Designing a minibinder against a MarR family regulator

The site on this target, a MarR family transcriptional regulator from Eubacteriales, posed a problem of mixed chemistry. Nonpolar side chains lay alongside acids, bases and backbone groups, spread over helices and loops. Burying nonpolar surface is generally favorable, but a polar group stripped of water needs a new partner.

Target sequence: MTIPSTIDSRHAVFGSLFLLSTKLEAIGNDFLDELTVKQWFFLAVLTTFFKEPPTVGQLAAQMGNSHQNVKQLALRLEEKGFIDIRKDTSDRRVLRIVPLEKAQEYEKLHHAKNEIFLKTLFEGFSSTELKKLQDGLASLYENLLQMQGENK

Starting binder, 76 residues with two helices: MSKKEKKEKEKEKKKKVKELKELLKQFAKEFDEMMEEVIKSPGMSKEKKEDQLSTIKQKKEFMTAFFKSKIKKVKQ

Predicted starting complex, target first:
């Protein structure tokens, strides 16, 4: 895809964010064994950010996703044997998400493959180009945070 | 505003609409091609195909709505 240089860059970038996010997910879904990208991201967040089993709500907050969507991902991953959904021992109304051995084995087996994917994704970028992209995305993120705060 | 200035502003408005329509067309084509690739994929599971097609369709709909709304506003 080629975006003409005469088009307003704000519109081109805005549209590109949707397109690139979707394209990355499509490529990732073809790349990953057994899991969708959404399911993989669930496990990545679960195993990276939580020392103790989180609730669905805690995991949803960390993922930036809805409670309903995260619960559906959890049910699917439980079916696949990656996690166990357990009632809390102190309050049985609370559900906790426990990663199982299969989740750790999956990460280990796919580590090198994931590193190759990332290297390929940024092939042809100089360090300077990548830093400029990082800075631009960070600025957009800051603007989004401000827009959320102003609507409150 | 002079008659010449009104005519020049209307010309710029039409140019901006044309550029937005071309950009929308290019993005929509990319989404359609992605959906086609997913449908044709021989190695992708049914679960992955369904998930991906739903995602592509939703994102295409959001982007299309944005550009159509912007085009309508520029015409006003």
């Amino acid at each position: 895809m080629t975006i003409p240089s005469t088009i307003d860059s704000r519109h081109a970038v805005f549209g590109s964010l949707f397109l690139l996010s979707t394209k990355l997910e499509a490529i990732g879904n073809d790349f990953l064994d057994e899991l969708t990208v959404k399911q993989w991201f669930f496990l990545a967040v679960l195993t990276t950010f939580f020392k103790e089993p989180p609730t669905v709500g805690q995991l949803a907050a960390q993922m930036g996703n809805s409670h309903q969507n995260v619960k559906q991902l959890a049910l699917r991953l439980e079916e696949k044997g990656f996690i166990d959904i357990r009632k809390d021992t102190s309050d049985r109304r609370v559900l906790r998400i426990v990663p199982l051995e299969k989740a750790q084995e999956y990460e280990k087996l796919h580590h090198a493959k994931n590193e190759i994917f990332l290297k390929t994704l940024f092939e042809g970028f100089s360090s300077t180009e990548l830093k400029k992209l990082q800075d631009g995305l960070a600025s957009l993120y800051e603007n989004l945070l401000q827009m959320q705060g102003e609507n409150k | 505003m002079s008659k010449k200035e009104k005519k020049e502003k209307e010309k710029e408005k039409k140019k901006k609409v044309k550029e937005l329509k071309e950009l929308l067309k290019q993005f929509a084509k990319e989404f359609d091609e992605m959906m086609e690739e997913v449908i044709k994929s021989p190695g992708m599971s049914k679960e992955k195909k369904e998930d991906q097609l739903s995602t592509i369709k939703q994102k295409k709909e959001f982007m299309t709505a944005f550009f159509k709304s912007k085009i309508k506003k520029v015409k006003q």

Every structure and every effect on binding described here was predicted by computation, and none was measured. A script chose the changes, and each mutant was built from, and compared with, the best design so far.

1. The first mutant put tryptophan in place of binder Phe31, which lay against target Phe18, Leu19 and Thr22, and serine in place of binder Asp51, which touched target Thr36 and paired with Lys38. It scored below the starting design. No reliable bound arrangement emerged, and this mutant alone could not separate the two changes.

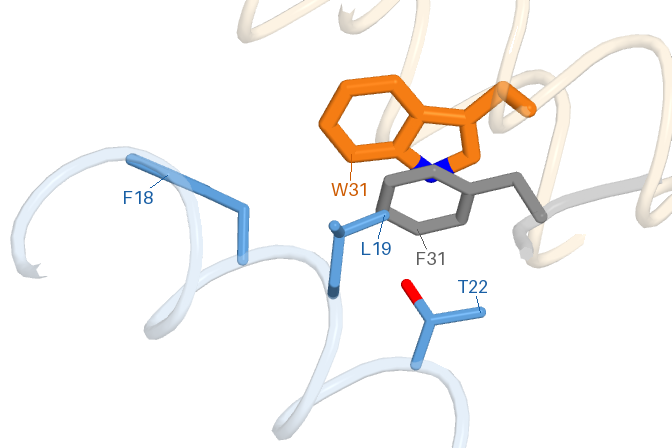
Tryptophan in place of Phe31 near target Phe18, Leu19 and Thr22, with the old side chain gray, the new one orange and target residues blue. The close-ups each come from a single predicted structure, whose polar contacts are dashed; the description keeps to bonds found in a majority of the models.

2. Serine in place of binder Asp51 was then tried alone. Besides its salt bridge to target Lys38, the aspartate sat near the like charge of target Glu25. Computed binding went down, again without a dependable placement of the binder. The salt bridge probably outweighed any repulsion.

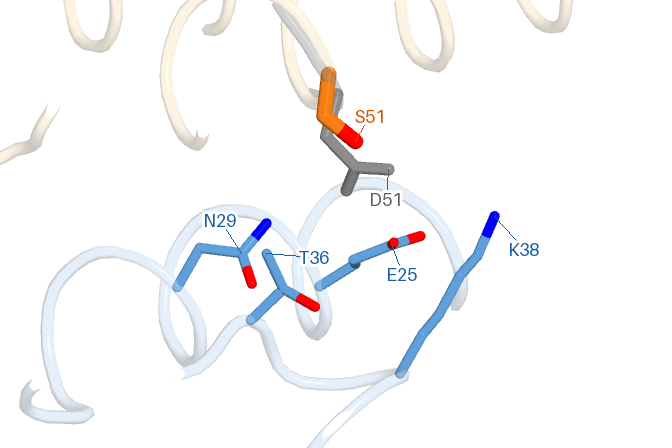
Serine in place of Asp51, with target Glu25, Asn29, Thr36 and Lys38.

3. The binder received phenylalanine in place of Gln26, which grazed the target's N-terminal loop from Met1 to Pro4, and asparagine in place of Lys59, which grazed target Phe18 and Thr22. The calculation favored the pair, and both were kept. Phe26 settled against that loop and target Leu19, while Asn59 hydrogen-bonded to target Thr22. Nonpolar burial, the new bond or both could explain the gain.

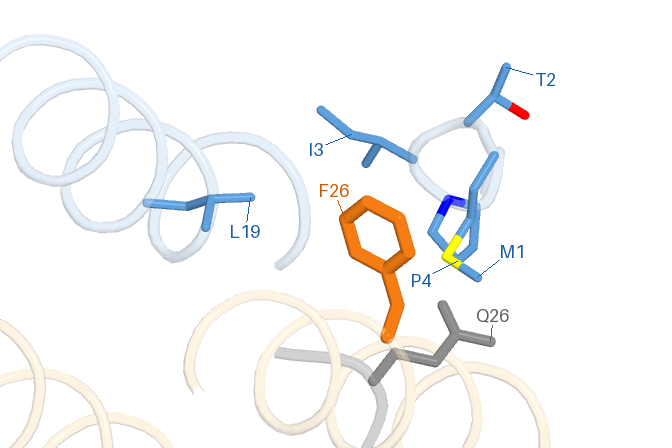
Phenylalanine in place of Gln26, with target Met1 to Pro4 and Leu19.

4. In the binder's first helix, alanine went in place of Glu22, which just reached target Pro4, and glutamate in place of Phe26, which covered the target's N-terminal loop and Leu19. This mutant scored below the best design so far. Ala22 made no lasting contact and Glu26 kept only target Pro4, suggesting that a carboxylate was a poor substitute for the ring on this largely nonpolar patch.

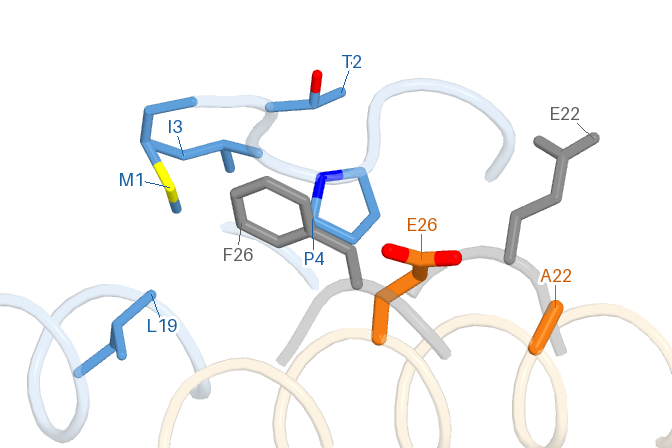
Glutamate in place of Phe26 and alanine in place of Glu22, with target Met1 to Pro4 and Leu19.

5. Tyrosine in place of binder Phe26, on that same patch, came with leucine in place of binder Phe27, which rested on target Gly15, Ser16 and Leu19. The calculation disfavored them. On the target, Tyr26 gained a hydrogen bond to the Thr2 backbone but lost Pro4 and Leu19, and Leu27 lost Ser16. The added bond apparently did not repay the disturbed packing.

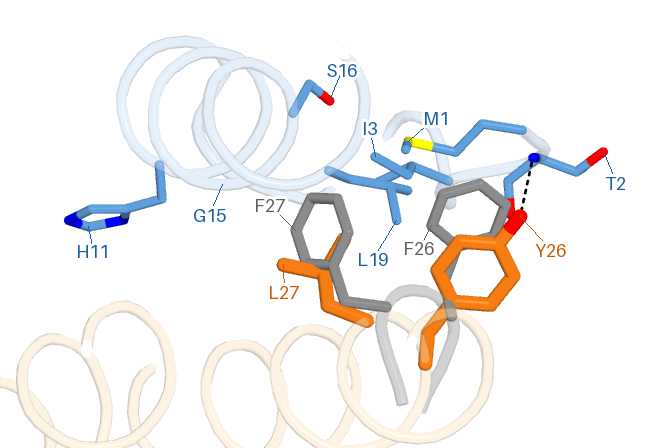
Tyrosine in place of Phe26 and leucine in place of Phe27, with target Met1 to Ile3, Gly15, Ser16 and Leu19.

6. In the binder's second helix, isoleucine went in place of Met63, which touched target Gly15 and Phe18. Computed binding went up, and the change was carried forward. Ile63 kept only target Phe18, so added contact was not the explanation. A less flexible side chain may have cost less to hold in position.

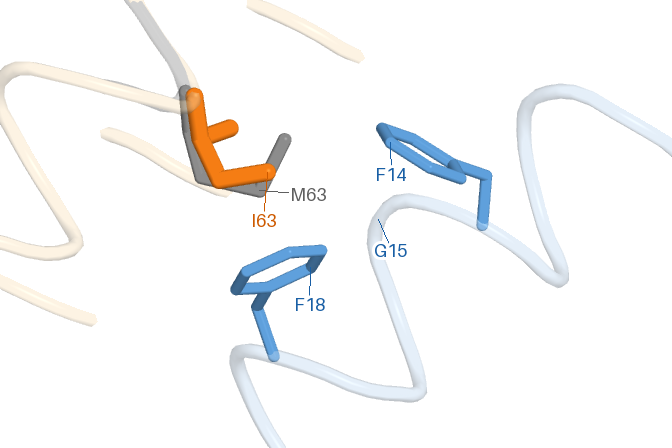
Isoleucine in place of Met63, with target Phe14, Gly15 and Phe18.

7. Arginine went in place of binder Lys48, which hydrogen-bonded to the backbone of target Asn29, Leu32 and Leu35 and lay against Thr36. The mutant scored far below the best design so far. Arg48 only brushed the target, and binder Ser41 and Met44 lost contacts too. Lysine's compact ammonium group probably fitted a cluster of backbone carbonyls that the broad, flat guanidinium could not, despite its equal charge.

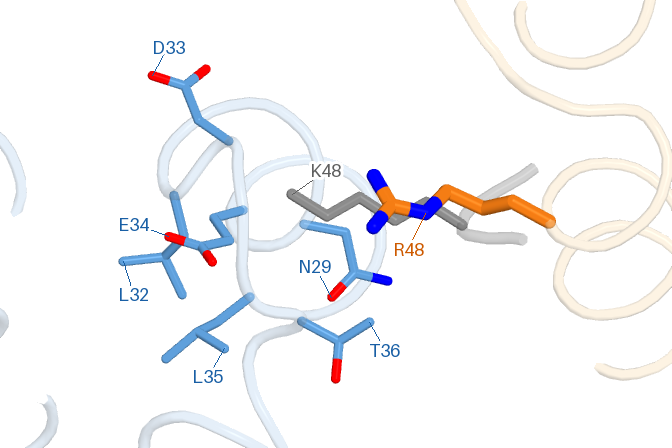
Arginine in place of Lys48, with target Asn29 and Leu32 to Thr36.

8. Alanine in place of binder Leu20, which contacted target His11, was paired with leucine in place of binder Glu30, which touched target Leu19 and formed a salt bridge with Lys23. Computed binding went down sharply, and the binder could not be placed with confidence. Lost packing, the lost charge pair or both may have been responsible.

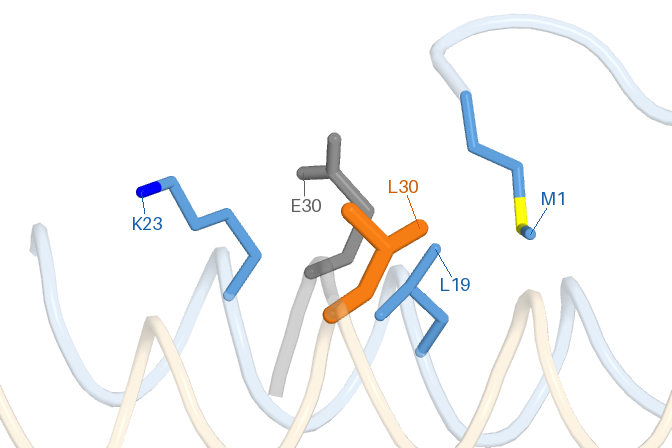
Leucine in place of Glu30, with target Met1, Leu19 and Lys23.

9. The binder next took arginine in place of Met35, which had no stable target contact, and glutamine in place of Lys70, which leaned on target His11. This mutant scored above the best design so far and replaced it. Arg35 stayed off the target, while Gln70 hydrogen-bonded to the histidine. An amide suits an imidazole partner, making that bond a plausible cause, though neither change was tested alone.

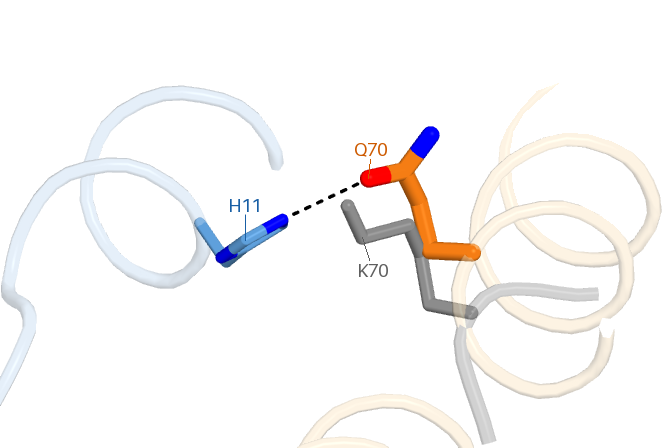
Glutamine in place of Lys70, with target His11.

10. Alanine went in place of binder Lys72, a second-helix residue without a regular target partner. Computed binding stayed about level, and the change was not kept. Ala72 also made no lasting contact, consistent with a position outside the interface.

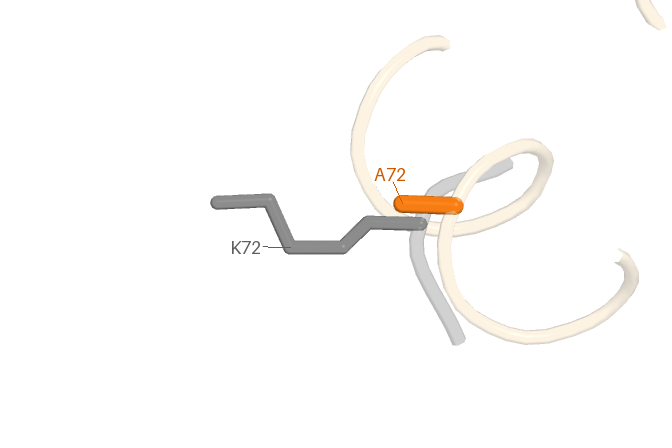
Alanine in place of Lys72, with no target residue near enough to draw.

11. Arginine in place of binder Leu20, beside target His11, accompanied leucine in place of binder Phe31, then against target Leu19 and Thr22. The pair was disfavored by the calculation. Both new residues kept the same partners, so the contacts left the decline unexplained.

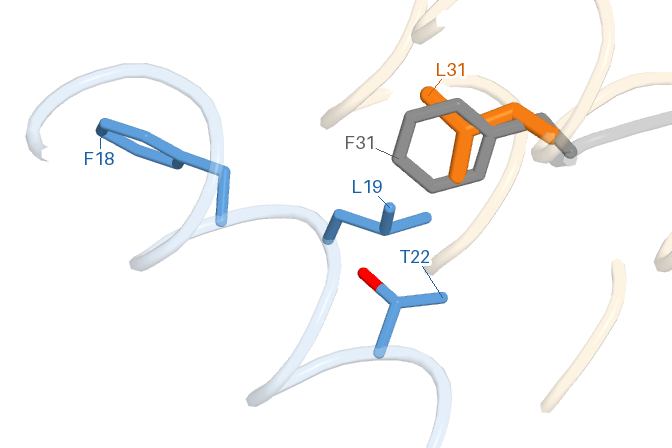
Leucine in place of Phe31, with target Phe18, Leu19 and Thr22.

12. Glycine went in place of binder Glu30, the partner of target Leu19 and Lys23. Computed binding went down. Gly30 scarcely reached the leucine, the salt bridge was gone, and hydrogen bonds elsewhere to target Lys38 and Gln39 disappeared. The missing side chain probably mattered, and glycine may also have loosened the helix.

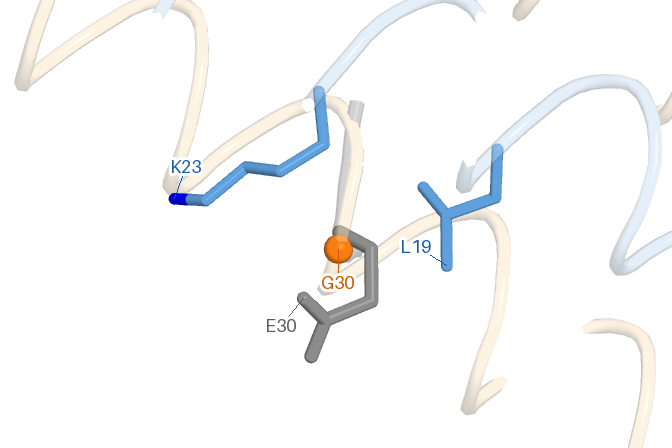
Glycine in place of Glu30, with target Leu19 and Lys23.

13. This mutant carried tryptophan in place of binder Glu19, which touched target Thr6, and serine in place of binder Glu47, which touched target Thr36, hydrogen-bonded to Gln39 and paired with Lys80. It scored below the best design so far. Trp19 lay on target Ile7, Ser47 had no steady partner, and binder Asp51 and Thr55 lost their bonds to target Lys38. Damage to this polar network was a likely cause, though the tryptophan could have contributed.

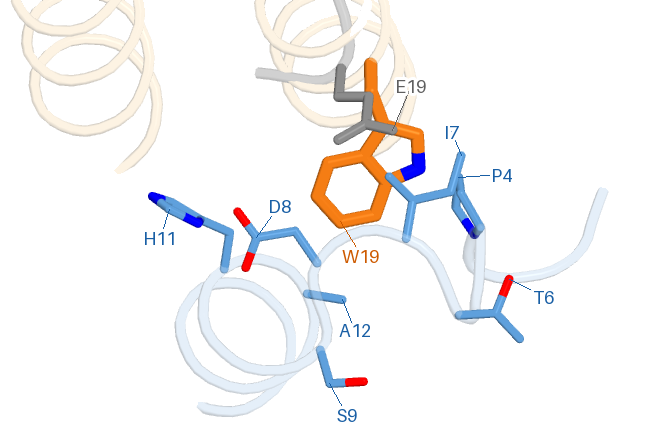
Tryptophan in place of Glu19, with target Pro4, Thr6 to Ser9, His11 and Ala12.

14. Arginine went in place of binder Lys15, which rested on target Ile7, and threonine in place of binder Ile56, by then only skimming target Thr22. The calculation favored this mutant, and both changes stayed. Arg15 kept the same partner, Thr56 sat more fully against target Thr22, and binder Ser41 regained a hydrogen bond to target Asp30. A closer fit may have helped, but neither change could be credited alone.

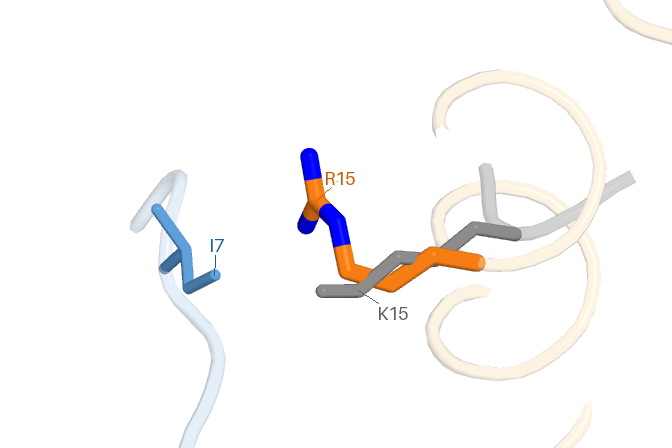
Arginine in place of Lys15, with target Ile7.

15. The binder received alanine in place of Glu22, now against target Pro4, with glycine in place of Ser69 and alanine in place of Val74, both off the interface. The calculation showed no real preference, and none was retained. Ala22 still met the proline and the other two stayed clear. This tolerance suggested that losing binder Phe26 had been the main cost in mutant 4.

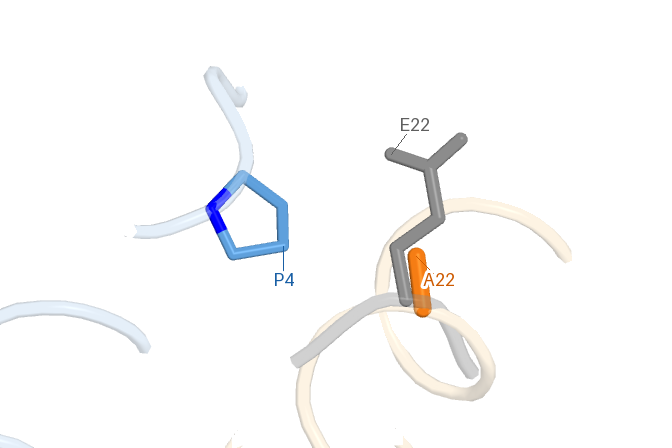
Alanine in place of Glu22, with target Pro4.

16. Isoleucine in place of binder Met34, which lay against target Thr22 and Lys23, came with serine in place of binder Glu5 and threonine in place of binder Val38, neither in steady target contact. Computed binding went up, and all three were carried forward. Ile34 kept the same partners and the others gained none, so the contacts offered no explanation.

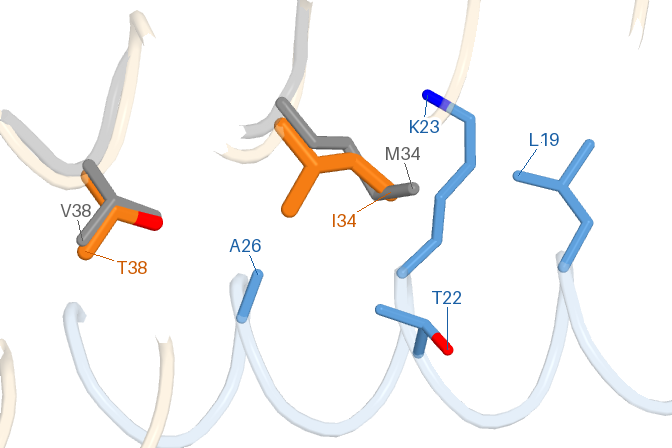
Isoleucine in place of Met34 and threonine in place of Val38, with target Leu19, Thr22, Lys23 and Ala26.

17. Glutamine went in place of binder Glu19, which touched target Thr6 and hydrogen-bonded to the Ile7 backbone. The mutant scored about even with the best design so far and was set aside. Gln19 kept the packing without the hydrogen bond, implying that this bond contributed little.

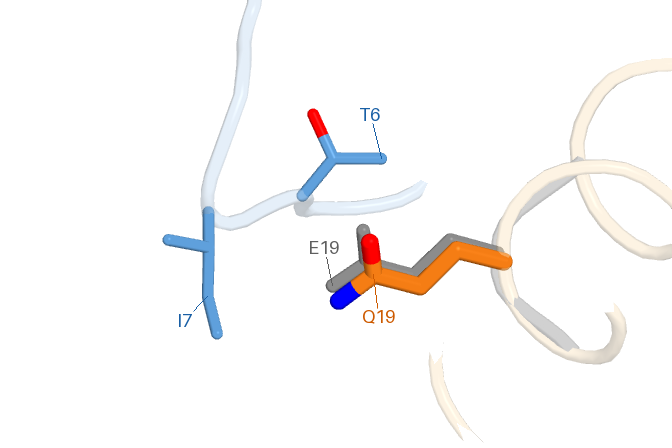
Glutamine in place of Glu19, with target Thr6 and Ile7.

18. The binder took tyrosine in place of Leu20, glutamate in place of Gln52 and leucine in place of Phe66. Leu20 had touched target His11, and Phe66 target His11 and Phe14. Gln52 had lain against target Glu25, hydrogen-bonding to Asn29 and the Thr22 and Ala26 backbone. The calculation strongly disfavored the combination. Tyr20 kept the histidine, Leu66 lost it, and Glu52 lost the bond to target Thr22 while bringing negative charge beside Glu25. Repulsion and the loss of an amide donor were plausible causes, though not isolated.

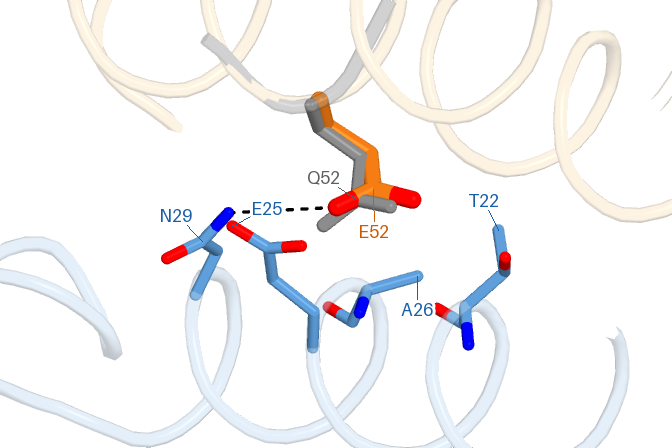
Glutamate in place of Gln52, with target Thr22, Glu25, Ala26 and Asn29.

19. Glutamate went in place of both binder Phe26, which covered the target's N-terminal loop and Leu19, and binder Asp51, which touched target Thr36 and paired with Lys38. Computed binding went down steeply. Glu26 merely grazed target Thr2. Glu51 hydrogen-bonded to target Thr36 but lost the salt bridge while remaining near Glu25. Earlier mutants at these positions suggested that both losses counted.

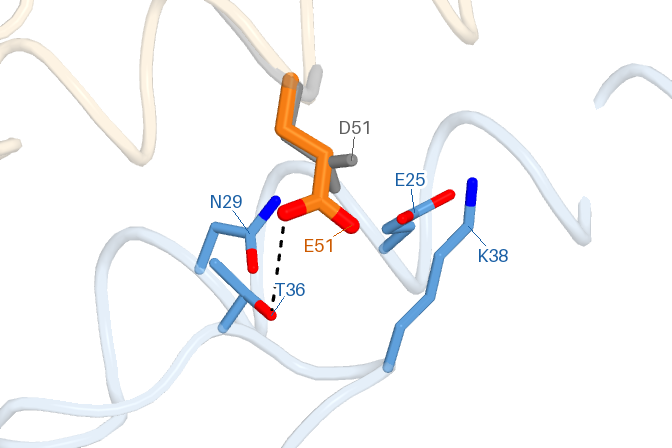
Glutamate in place of Asp51, with target Glu25, Asn29, Thr36 and Lys38.

The best design overall was mutant 16, which accumulated the changes of mutants 3, 6, 9, 14 and 16. It scored far above the starting design, and its interface was predicted with confidence.

Final sequence: MSKKSKKEKEKEKKRKVKELKELLKFFAKEFDEIREETIKSPGMSKEKKEDQLSTTKQNKEFITAFFKSQIKKVKQ

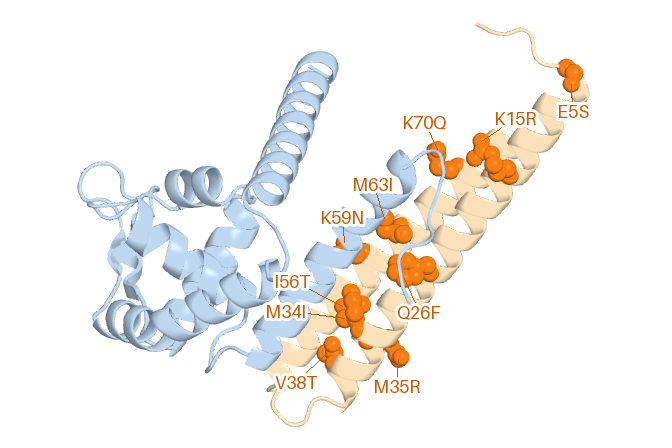
The whole final complex, with the target pale blue, the binder pale orange and side chains that differ from the start as orange spheres.

On the target's nonpolar surface, the predictions favored broad hydrophobic cover. Binder Phe26 spanned the target's N-terminal loop and Leu19, and binder Phe27, Phe31 and Ile34 continued along the target helix. Binder Phe62 and Ile63 met target Phe14 and Phe18, while binder Leu20, Phe66 and the Gln70 amide gathered around target His11. Most of these positions changed only in combination, if at all, so their individual shares remained uncertain.

On the polar surface, the predictions favored side chains matched in shape as well as charge. Single changes supported lysine at binder position 48 for the target backbone, aspartate at 51 for target Lys38, and glutamate at 30 for target Lys23. Combined changes pointed less firmly to glutamate at binder position 47 and a neutral amide at 52. The predictions argued against a charge at 26, arginine at 48, another acid beside target Glu25, and removal of the acids that paired with the target's lysines.